Redesigning a nanobody against aphid cereblon

The target is cereblon from the aphid Schizaphis graminum, possibly just one domain of it. Cereblon is best known as the part of a ubiquitin ligase that recognises substrates. The binder is a nanobody, a single antibody domain that makes most of its contacts through three loops, CDR1 to CDR3. Residues in both proteins are numbered sequentially along the chains shown.

Target: MQKFMCARSGCGIPICNMSNVFPMSPEGPQGTYCNSWGKIHDMITVTELDEDLNVTTVGTPSTECCWFPGYQWTIIMCPNCHSHLGWNYLVEDNLPLTPKLFYGLCVSAITSIKDYLVPDRERLEEINDGEMLITF

Starting nanobody: EVQLQASGGGLVQAGGSLRLSCAASRSLSDFISMGWYRQAPGKQRELVASIFIDGKTNYPDSVKGRFAISRDNAENTVYLQMNSLKPEDTAVYYCNTFLDADDEFWGQGTQVTVSS

Here is the predicted structure of the unmutated complex.
């Protein structure tokens, strides 16, 4: 089973299955987003986190400068090392949007199984004379 | 850019108390979290206290009830009050902050030594 893990050095707890990745935008499941302070985040969207993971939510839900119209965001932090993971996104009251809840994970905050001794199929490895292929 | 200055370490006998300070170069309201970590020789760095922008705090079981994190927004300073100190609390203590997932900042370490 391939999982995203907390990337923080000394943490490495599982966050969610990589199969939970879904495209919340037409451009796909991963994108670059600018917050209200001008900070740019590389973010991947997932449908759910691991069932036993109890992320720490910070602050109250907000619609301010939300990247997904019709949703409100709340900051989520790793429950083990308390690094910033990203945001949850909850549909505003009674809007007919799907999904009702999803998560945006900062790419810098997560790592994949490939970083823990299992090849990641999203990575290309050079093999003989510059040829590249994904190994799994 | 964030600069953090940790201080207040020293030698203390078991059962004693120390208060560590971490002065930040900018308003504490800019950080989504602030924390204290420690590292003993040959061990991994471990979190010992966090305080979030909304005022929530969190502690691992090893220090819960003995350590207390707090902040003074007027002085841009985060504190770690350490009570009932044990020899196993001996470590270099570091403060840290997050602006967000991409912007983490660390202070210099301050040595805490607890003698039996």

The site on the target is mixed. Arg8 and Lys39 bring positive charge, His82 and His84 offer polar rings, and Val58, Ile75, Met77 and Trp37 supply greasy surface. Exposed backbone around Thr57 and Gly59 can also take part in hydrogen bonds. The structures and the changes in binding described here are all computed by a model; nothing has been measured in a lab. Each trial is built on the best design so far, the incumbent, and is judged against it.

Trial 1. Problem: Phe98→Pro changes CDR3 of the starting nanobody, where the phenylalanine lies against the target's Arg8 and Ser83. Categorise the substitution: affinity-enhancing, affinity-reducing, or affinity-neutral. Solution: Predicted affinity-reducing, by a wide margin, so the incumbent stays. The model gives no reliable placement for Pro98, so its new contacts can't be read. A likely reason is that proline's rigid ring restricts the loop's backbone.

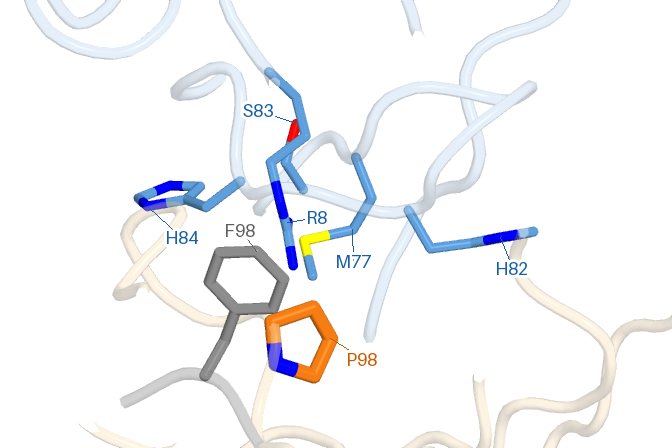
Close-up of Phe98→Pro, with the old side chain in gray, the new one in orange and the target's Arg8, Met77, His82, Ser83 and His84 in blue. Only one of the repeated predictions is pictured each time, with dashes for its possible hydrogen bonds; a bond that most other predictions lack is treated as absent in the text.

Trial 2. Problem: In CDR2, Asp54 sits against the target's Val58 and Gly59, and its side chain hydrogen-bonds to the backbone of Gly59. Asp54→Glu keeps the negative charge but lengthens the side chain. In terms of binding, is this variant an improvement or a regression over the incumbent? Solution: A predicted regression, and the incumbent is kept. The modelled position of Glu54 is too uncertain to show which contacts survive. Perhaps the longer acid fits less well beside Gly59.

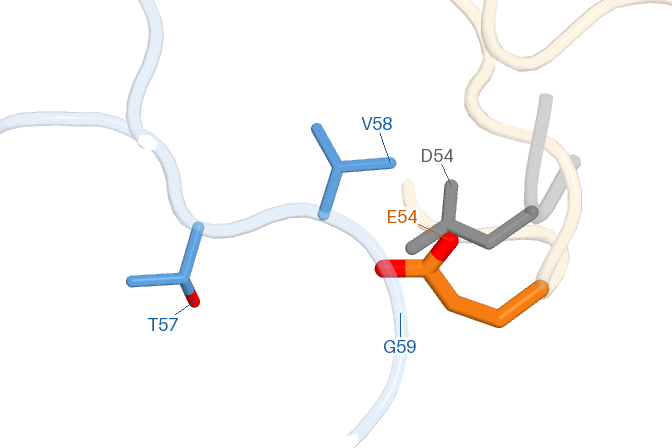
Close-up of Asp54→Glu beside the target's Thr57, Val58 and Gly59.

Trial 3. Problem: Ile32→Ser/Ser50→Thr changes two loops at once. Ile32, in CDR1, covers the target's Met77 and His84; Ser50, in CDR2, touches His82 and hydrogen-bonds to it. Would the pair be a step backward for this binder? Solution: Yes, binding is predicted to worsen, and the incumbent remains. Neither new residue is placed with confidence. Serine offers Met77 much less greasy surface than isoleucine, which may contribute, but the two substitutions were not tested apart.

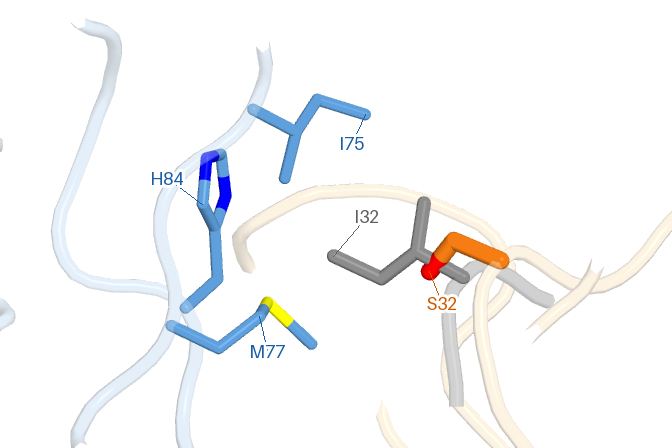
Close-up of Ile32→Ser near the target's Ile75, Met77 and His84.

Trial 4. Problem: Glu104, near the end of CDR3, forms a salt bridge with the target's Arg8. Glu104→Ser puts a short, neutral side chain there. Categorise it: affinity-enhancing, affinity-reducing, or affinity-neutral. Solution: Affinity-reducing, the model predicts, and strongly so; the incumbent is unchanged. No dependable contacts can be read for Ser104. The probable reason is simple: serine has no charge with which to pair Arg8.

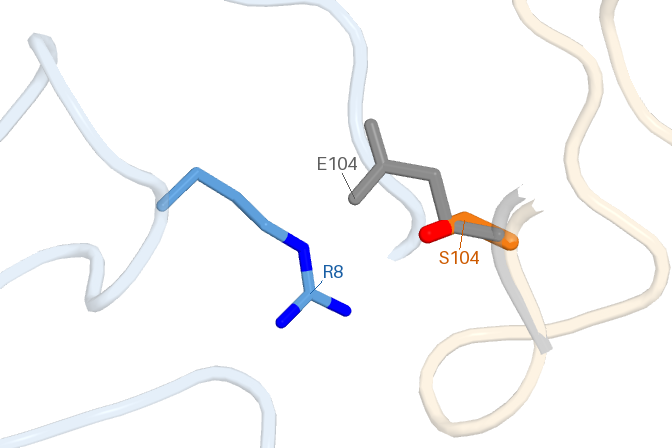
Close-up of Glu104→Ser facing the target's Arg8.

Trial 5. Problem: Asp54→Phe returns to the CDR2 position of trial 2, where the aspartate touches Val58 and Gly59 and bonds to the backbone of Gly59. The new side chain is large, aromatic and uncharged. In terms of binding, is it an improvement or a regression over the incumbent? Solution: A regression, and a large one by prediction, so the aspartate stays. Phe54 has no trustworthy modelled position. Its side chain cannot hydrogen-bond to Gly59 as aspartate does, which probably matters more than any added greasy contact with Val58.

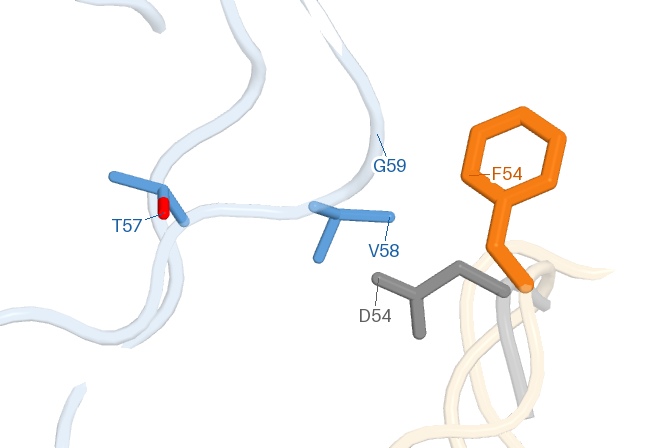
Close-up of Asp54→Phe beside the target's Thr57, Val58 and Gly59.

Trial 6. Problem: Phe98→Ile goes back to the CDR3 position of trial 1, exchanging the aromatic ring that rests on Arg8 and Ser83 for a smaller, branched greasy chain. Would it be a step backward for this binder? Solution: No, a step forward: binding is predicted to improve, and the Ile98 design becomes the incumbent. Ile98 keeps Ser83 but loses Arg8. Elsewhere, Ile32 gains contact with Ile75 while Asp54 loses Val58. These contacts don't explain the gain.

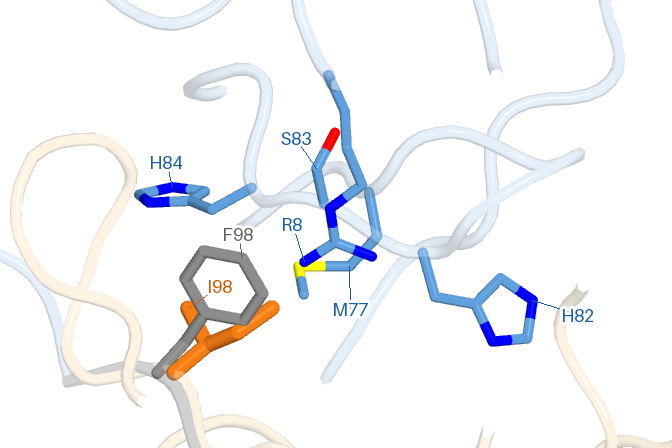
Close-up of Phe98→Ile near the target's Arg8, Met77, His82, Ser83 and His84.

Trial 7. Problem: Ser33→His/Phe52→Tyr alters CDR1 and CDR2 together. Ser33 only grazes the target's Met77 and His82, whereas Phe52 lies across Thr56, Val58, Met77 and His82. Categorise the pair: affinity-enhancing, affinity-reducing, or affinity-neutral. Solution: Predicted affinity-enhancing, and both substitutions are carried forward in the new incumbent. His33 now rests on His82. Tyr52 keeps all of Phe52's contacts and adds a hydrogen bond to His82, which may help. Asp102 also gains a salt bridge with Lys39, though Ser50 lets go of His82 and Tyr37 loses a bond to the backbone of Cys81. The pair shares the credit.

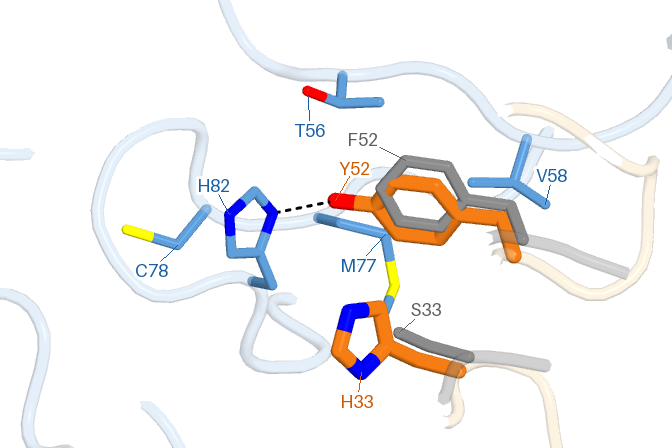
Close-up of Ser33→His/Phe52→Tyr around the target's Thr56, Val58, Met77, Cys78 and His82.

Trial 8. Problem: Asp103, in CDR3, forms a salt bridge with the target's Lys39. Asp103→Glu retains the charge on a longer side chain. In terms of binding, is this variant an improvement or a regression over the incumbent? Solution: Neither; it is predicted to perform on par, and the incumbent stays. Glu103 makes the same salt bridge with Lys39, so either acid seems able to supply the charge here.

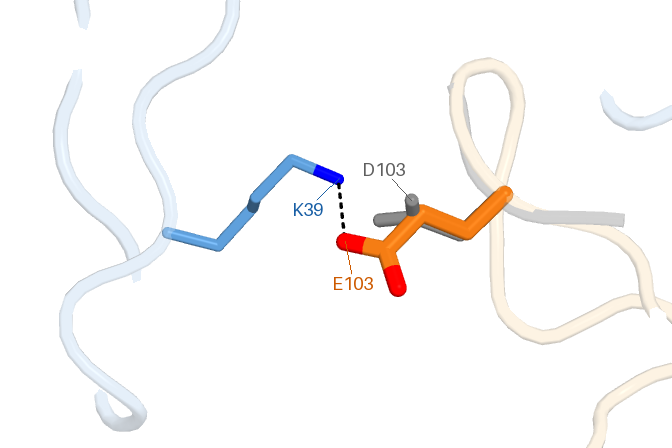
Close-up of Asp103→Glu facing the target's Lys39.

Trial 9. Problem: Asp30, in CDR1, just grazes the target's Trp37. Asp30→Tyr replaces a small acid with a broad aromatic ring. Would it be a step backward for this binder? Solution: No, more like standing still, according to the prediction, and the incumbent keeps Asp30. Tyr30 does settle against Trp37, as one aromatic ring may against another, but Asn58 loses its contact with His82. The gain and the loss may roughly cancel.

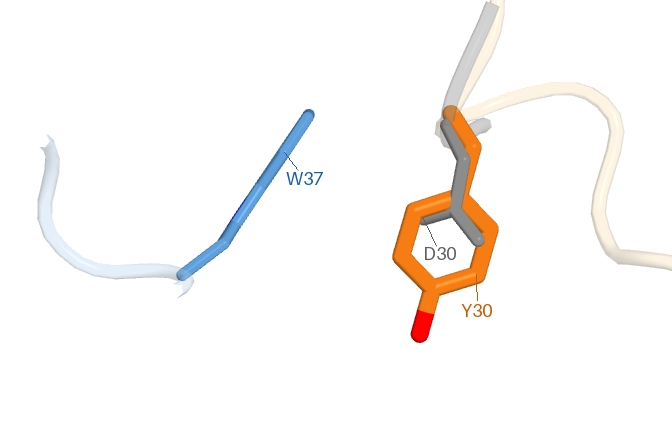
Close-up of Asp30→Tyr beside the target's Trp37.

Trial 10. Problem: In the incumbent, Ile98 makes only slight contact with the target's Arg8, His82, Ser83 and His84. Ile98→Gln puts a polar side chain at this CDR3 position. Categorise the substitution: affinity-enhancing, affinity-reducing, or affinity-neutral. Solution: Affinity-enhancing, by prediction, and Gln98 joins the incumbent. Its side chain hydrogen-bonds to the backbone of both His82 and His84 and rests on Ser83. Those polar links, which isoleucine's side chain cannot make, are the likely reason.

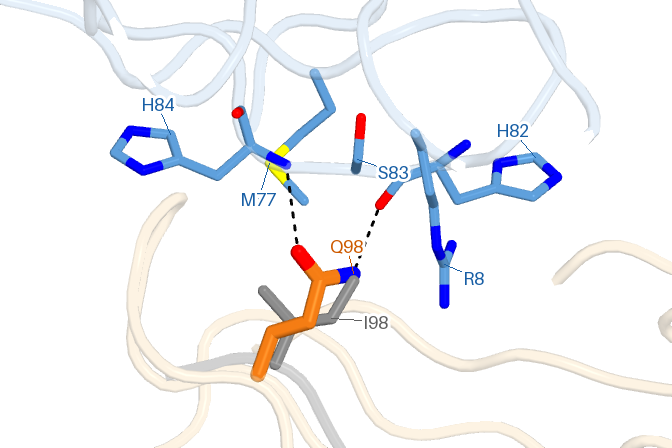
Close-up of Ile98→Gln near the target's Arg8, Met77, His82, Ser83 and His84.

Trial 11. Problem: Tyr52, in CDR2, covers the target's Thr56, Val58, Met77 and His82 and hydrogen-bonds to His82. Tyr52→Ile swaps it for a smaller, purely greasy residue. In terms of binding, is this an improvement or a regression over the incumbent? Solution: A regression, the model predicts, so Tyr52 stays. Ile52 touches only Met77 and His82, and Asp54 loses its hold on Gly59 while Tyr37 loses its hydrogen bond to Arg8. New contacts, including a bond from His33 to the backbone of Cys81, don't make up for this. Isoleucine's lack of a polar group and smaller surface probably count against it.

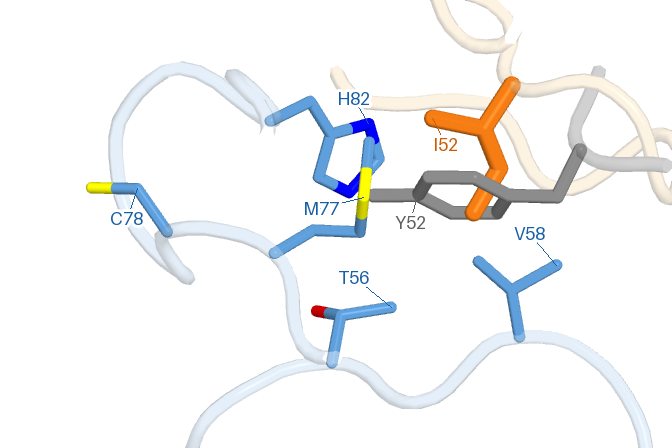
Close-up of Tyr52→Ile around the target's Thr56, Val58, Met77, Cys78 and His82.

Trial 12. Problem: Ile32→Met/His33→Tyr changes neighbours in CDR1. Ile32 touches the target's Met77 and His84, and His33 rests on His82. Would the pair be a step backward for this binder? Solution: Yes, binding is expected to worsen, and the incumbent is retained. Met32 trades Met77 for Ile75 but keeps His84, and Tyr33 still rests on His82. Asp100 gains contact with His84, while Gln98 loses its bond to the backbone of His82. That lost bond may contribute, but the trial can't say which substitution is at fault.

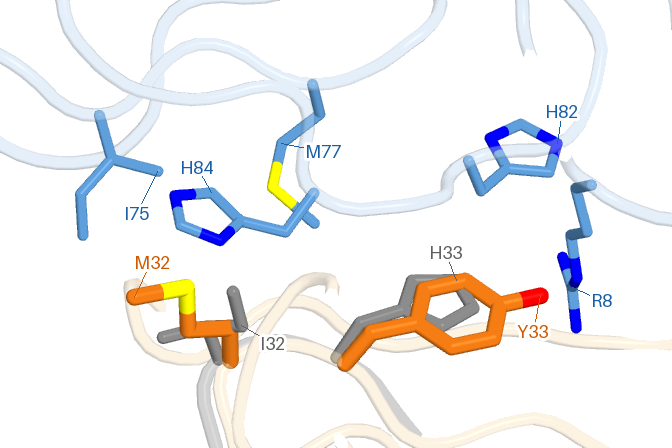
Close-up of Ile32→Met/His33→Tyr near the target's Arg8, Ile75, Met77, His82 and His84.

Trial 13. Problem: Asp102, in CDR3, forms a salt bridge with the target's Lys39 and a hydrogen bond to Ser108. Asp102→Tyr brings in a bulky, neutral ring. Categorise it: affinity-enhancing, affinity-reducing, or affinity-neutral. Solution: Predicted affinity-reducing; Asp102 is kept. Tyr102 reaches His41, Asp42, Cys106 and Ser108 and hydrogen-bonds to the backbone of Asp42. Even so, the salt bridge with Lys39 is gone, Asp100 loses its own, and Gln98 leaves Ser83. Lost charge pairing is the likely cause.

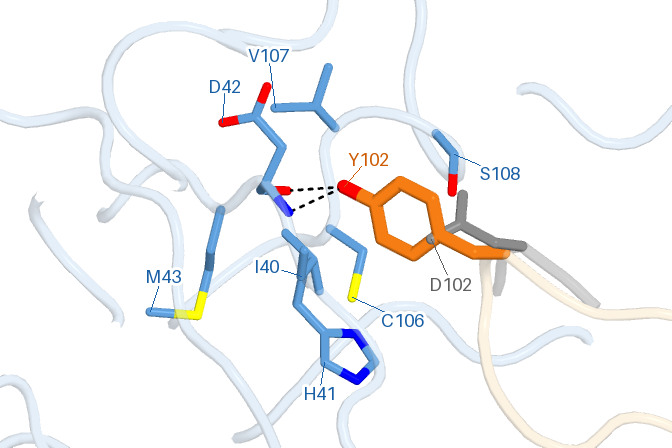
Close-up of Asp102→Tyr among the target's Ile40, His41, Asp42, Met43, Cys106, Val107 and Ser108.

Trial 14. Problem: Tyr52→Val revisits the CDR2 position of trial 11, where tyrosine spans Thr56, Val58, Met77 and His82 and hydrogen-bonds to His82. Valine is smaller still. In terms of binding, is the variant an improvement or a regression over the incumbent? Solution: A regression, predicted to be large, and the incumbent holds. Val52 still touches Val58, Met77 and His82, but the whole modelled binding pose shifts. Ser50 gains a bond to His82, while Tyr37 loses Arg8, Asp54 loses contact with Gly59, and Gln98 loses the backbone of His82. As with isoleucine, the missing polar group and reduced size are plausible reasons.

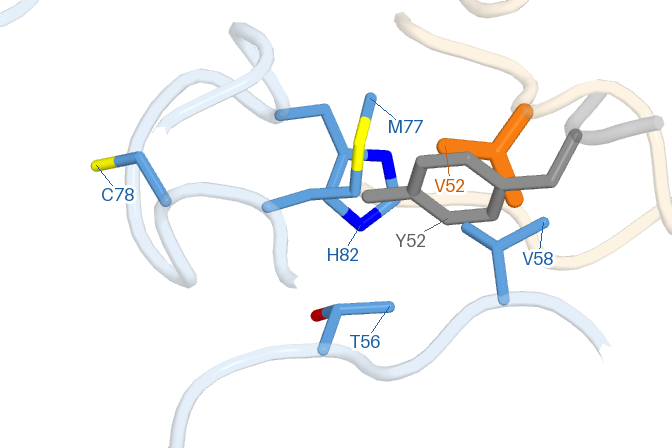
Close-up of Tyr52→Val around the target's Thr56, Val58, Met77, Cys78 and His82.

Trial 15. Problem: Leu99, in CDR3, makes only slight contact with the target's Trp37. Leu99→Asp replaces a greasy side chain with a charged one. Would it be a step backward for this binder? Solution: Yes, binding is predicted to worsen greatly, and the incumbent stays. Asp99 has no lasting contact of its own. Its neighbour Asp100 turns to Trp37 and the backbone of His41 but gives up its salt bridge with Lys39, and Gln98 loses the backbone of His82. The extra charge may disturb the loop, since Leu99's own contact is too slight to explain so large a drop.

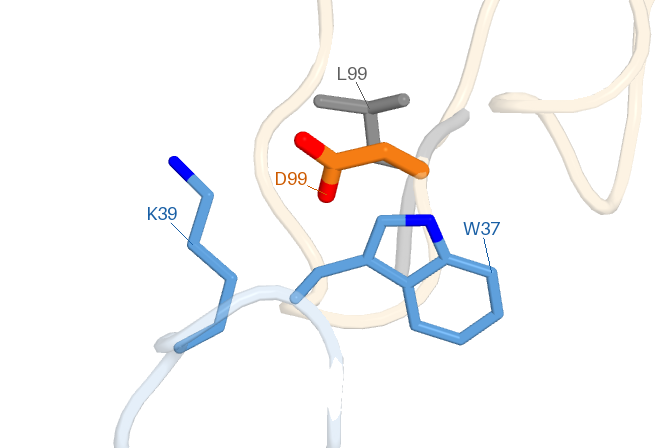
Close-up of Leu99→Asp near the target's Trp37 and Lys39.

The incumbent after the last trial is the overall best. It carries Ser33→His, Phe52→Tyr and Phe98→Gln, and is predicted to bind far better than the start, with moderate confidence in the modelled interface.

Final design: EVQLQASGGGLVQAGGSLRLSCAASRSLSDFIHMGWYRQAPGKQRELVASIYIDGKTNYPDSVKGRFAISRDNAENTVYLQMNSLKPEDTAVYYCNTQLDADDEFWGQGTQVTVSS

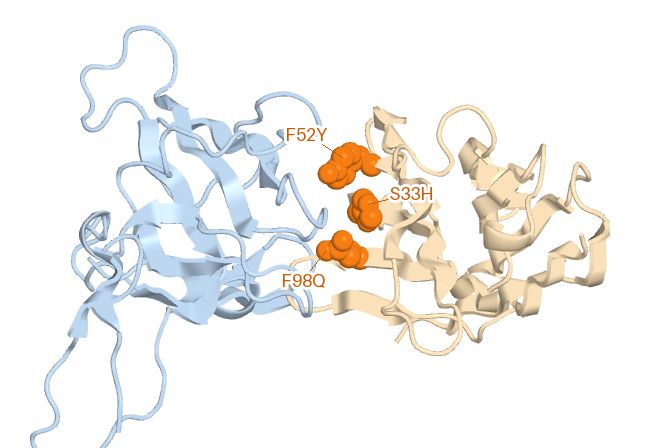
The whole final complex, with the target in pale blue, the nanobody in pale orange and the side chains that differ from the start shown as orange spheres.

What does this target want from a binder? The predictions favor acids in CDR3 facing its positive charges: glutamate at 104 for Arg8, aspartate at 102 for Lys39, and either acid at 103. Position 98 favors glutamine, which reaches the backbone of His82 and His84; isoleucine is second best there, and proline is to be avoided. In CDR2, position 52 favors tyrosine, both broad and polar, over isoleucine or valine, although its advantage over phenylalanine was seen only alongside Ser33→His. Position 54 favors aspartate in particular, since neither a longer acid nor an aromatic ring replaces it well.

CDR1 is less settled. Isoleucine at 32 and histidine at 33 belong to the best design, but their alternatives were tried only in pairs. Position 30 tolerates aspartate or tyrosine. Finally, a residue with little contact can still matter: the predictions favor keeping Leu99 greasy and avoiding a negative charge there, even in a loop where acids serve so well at other positions.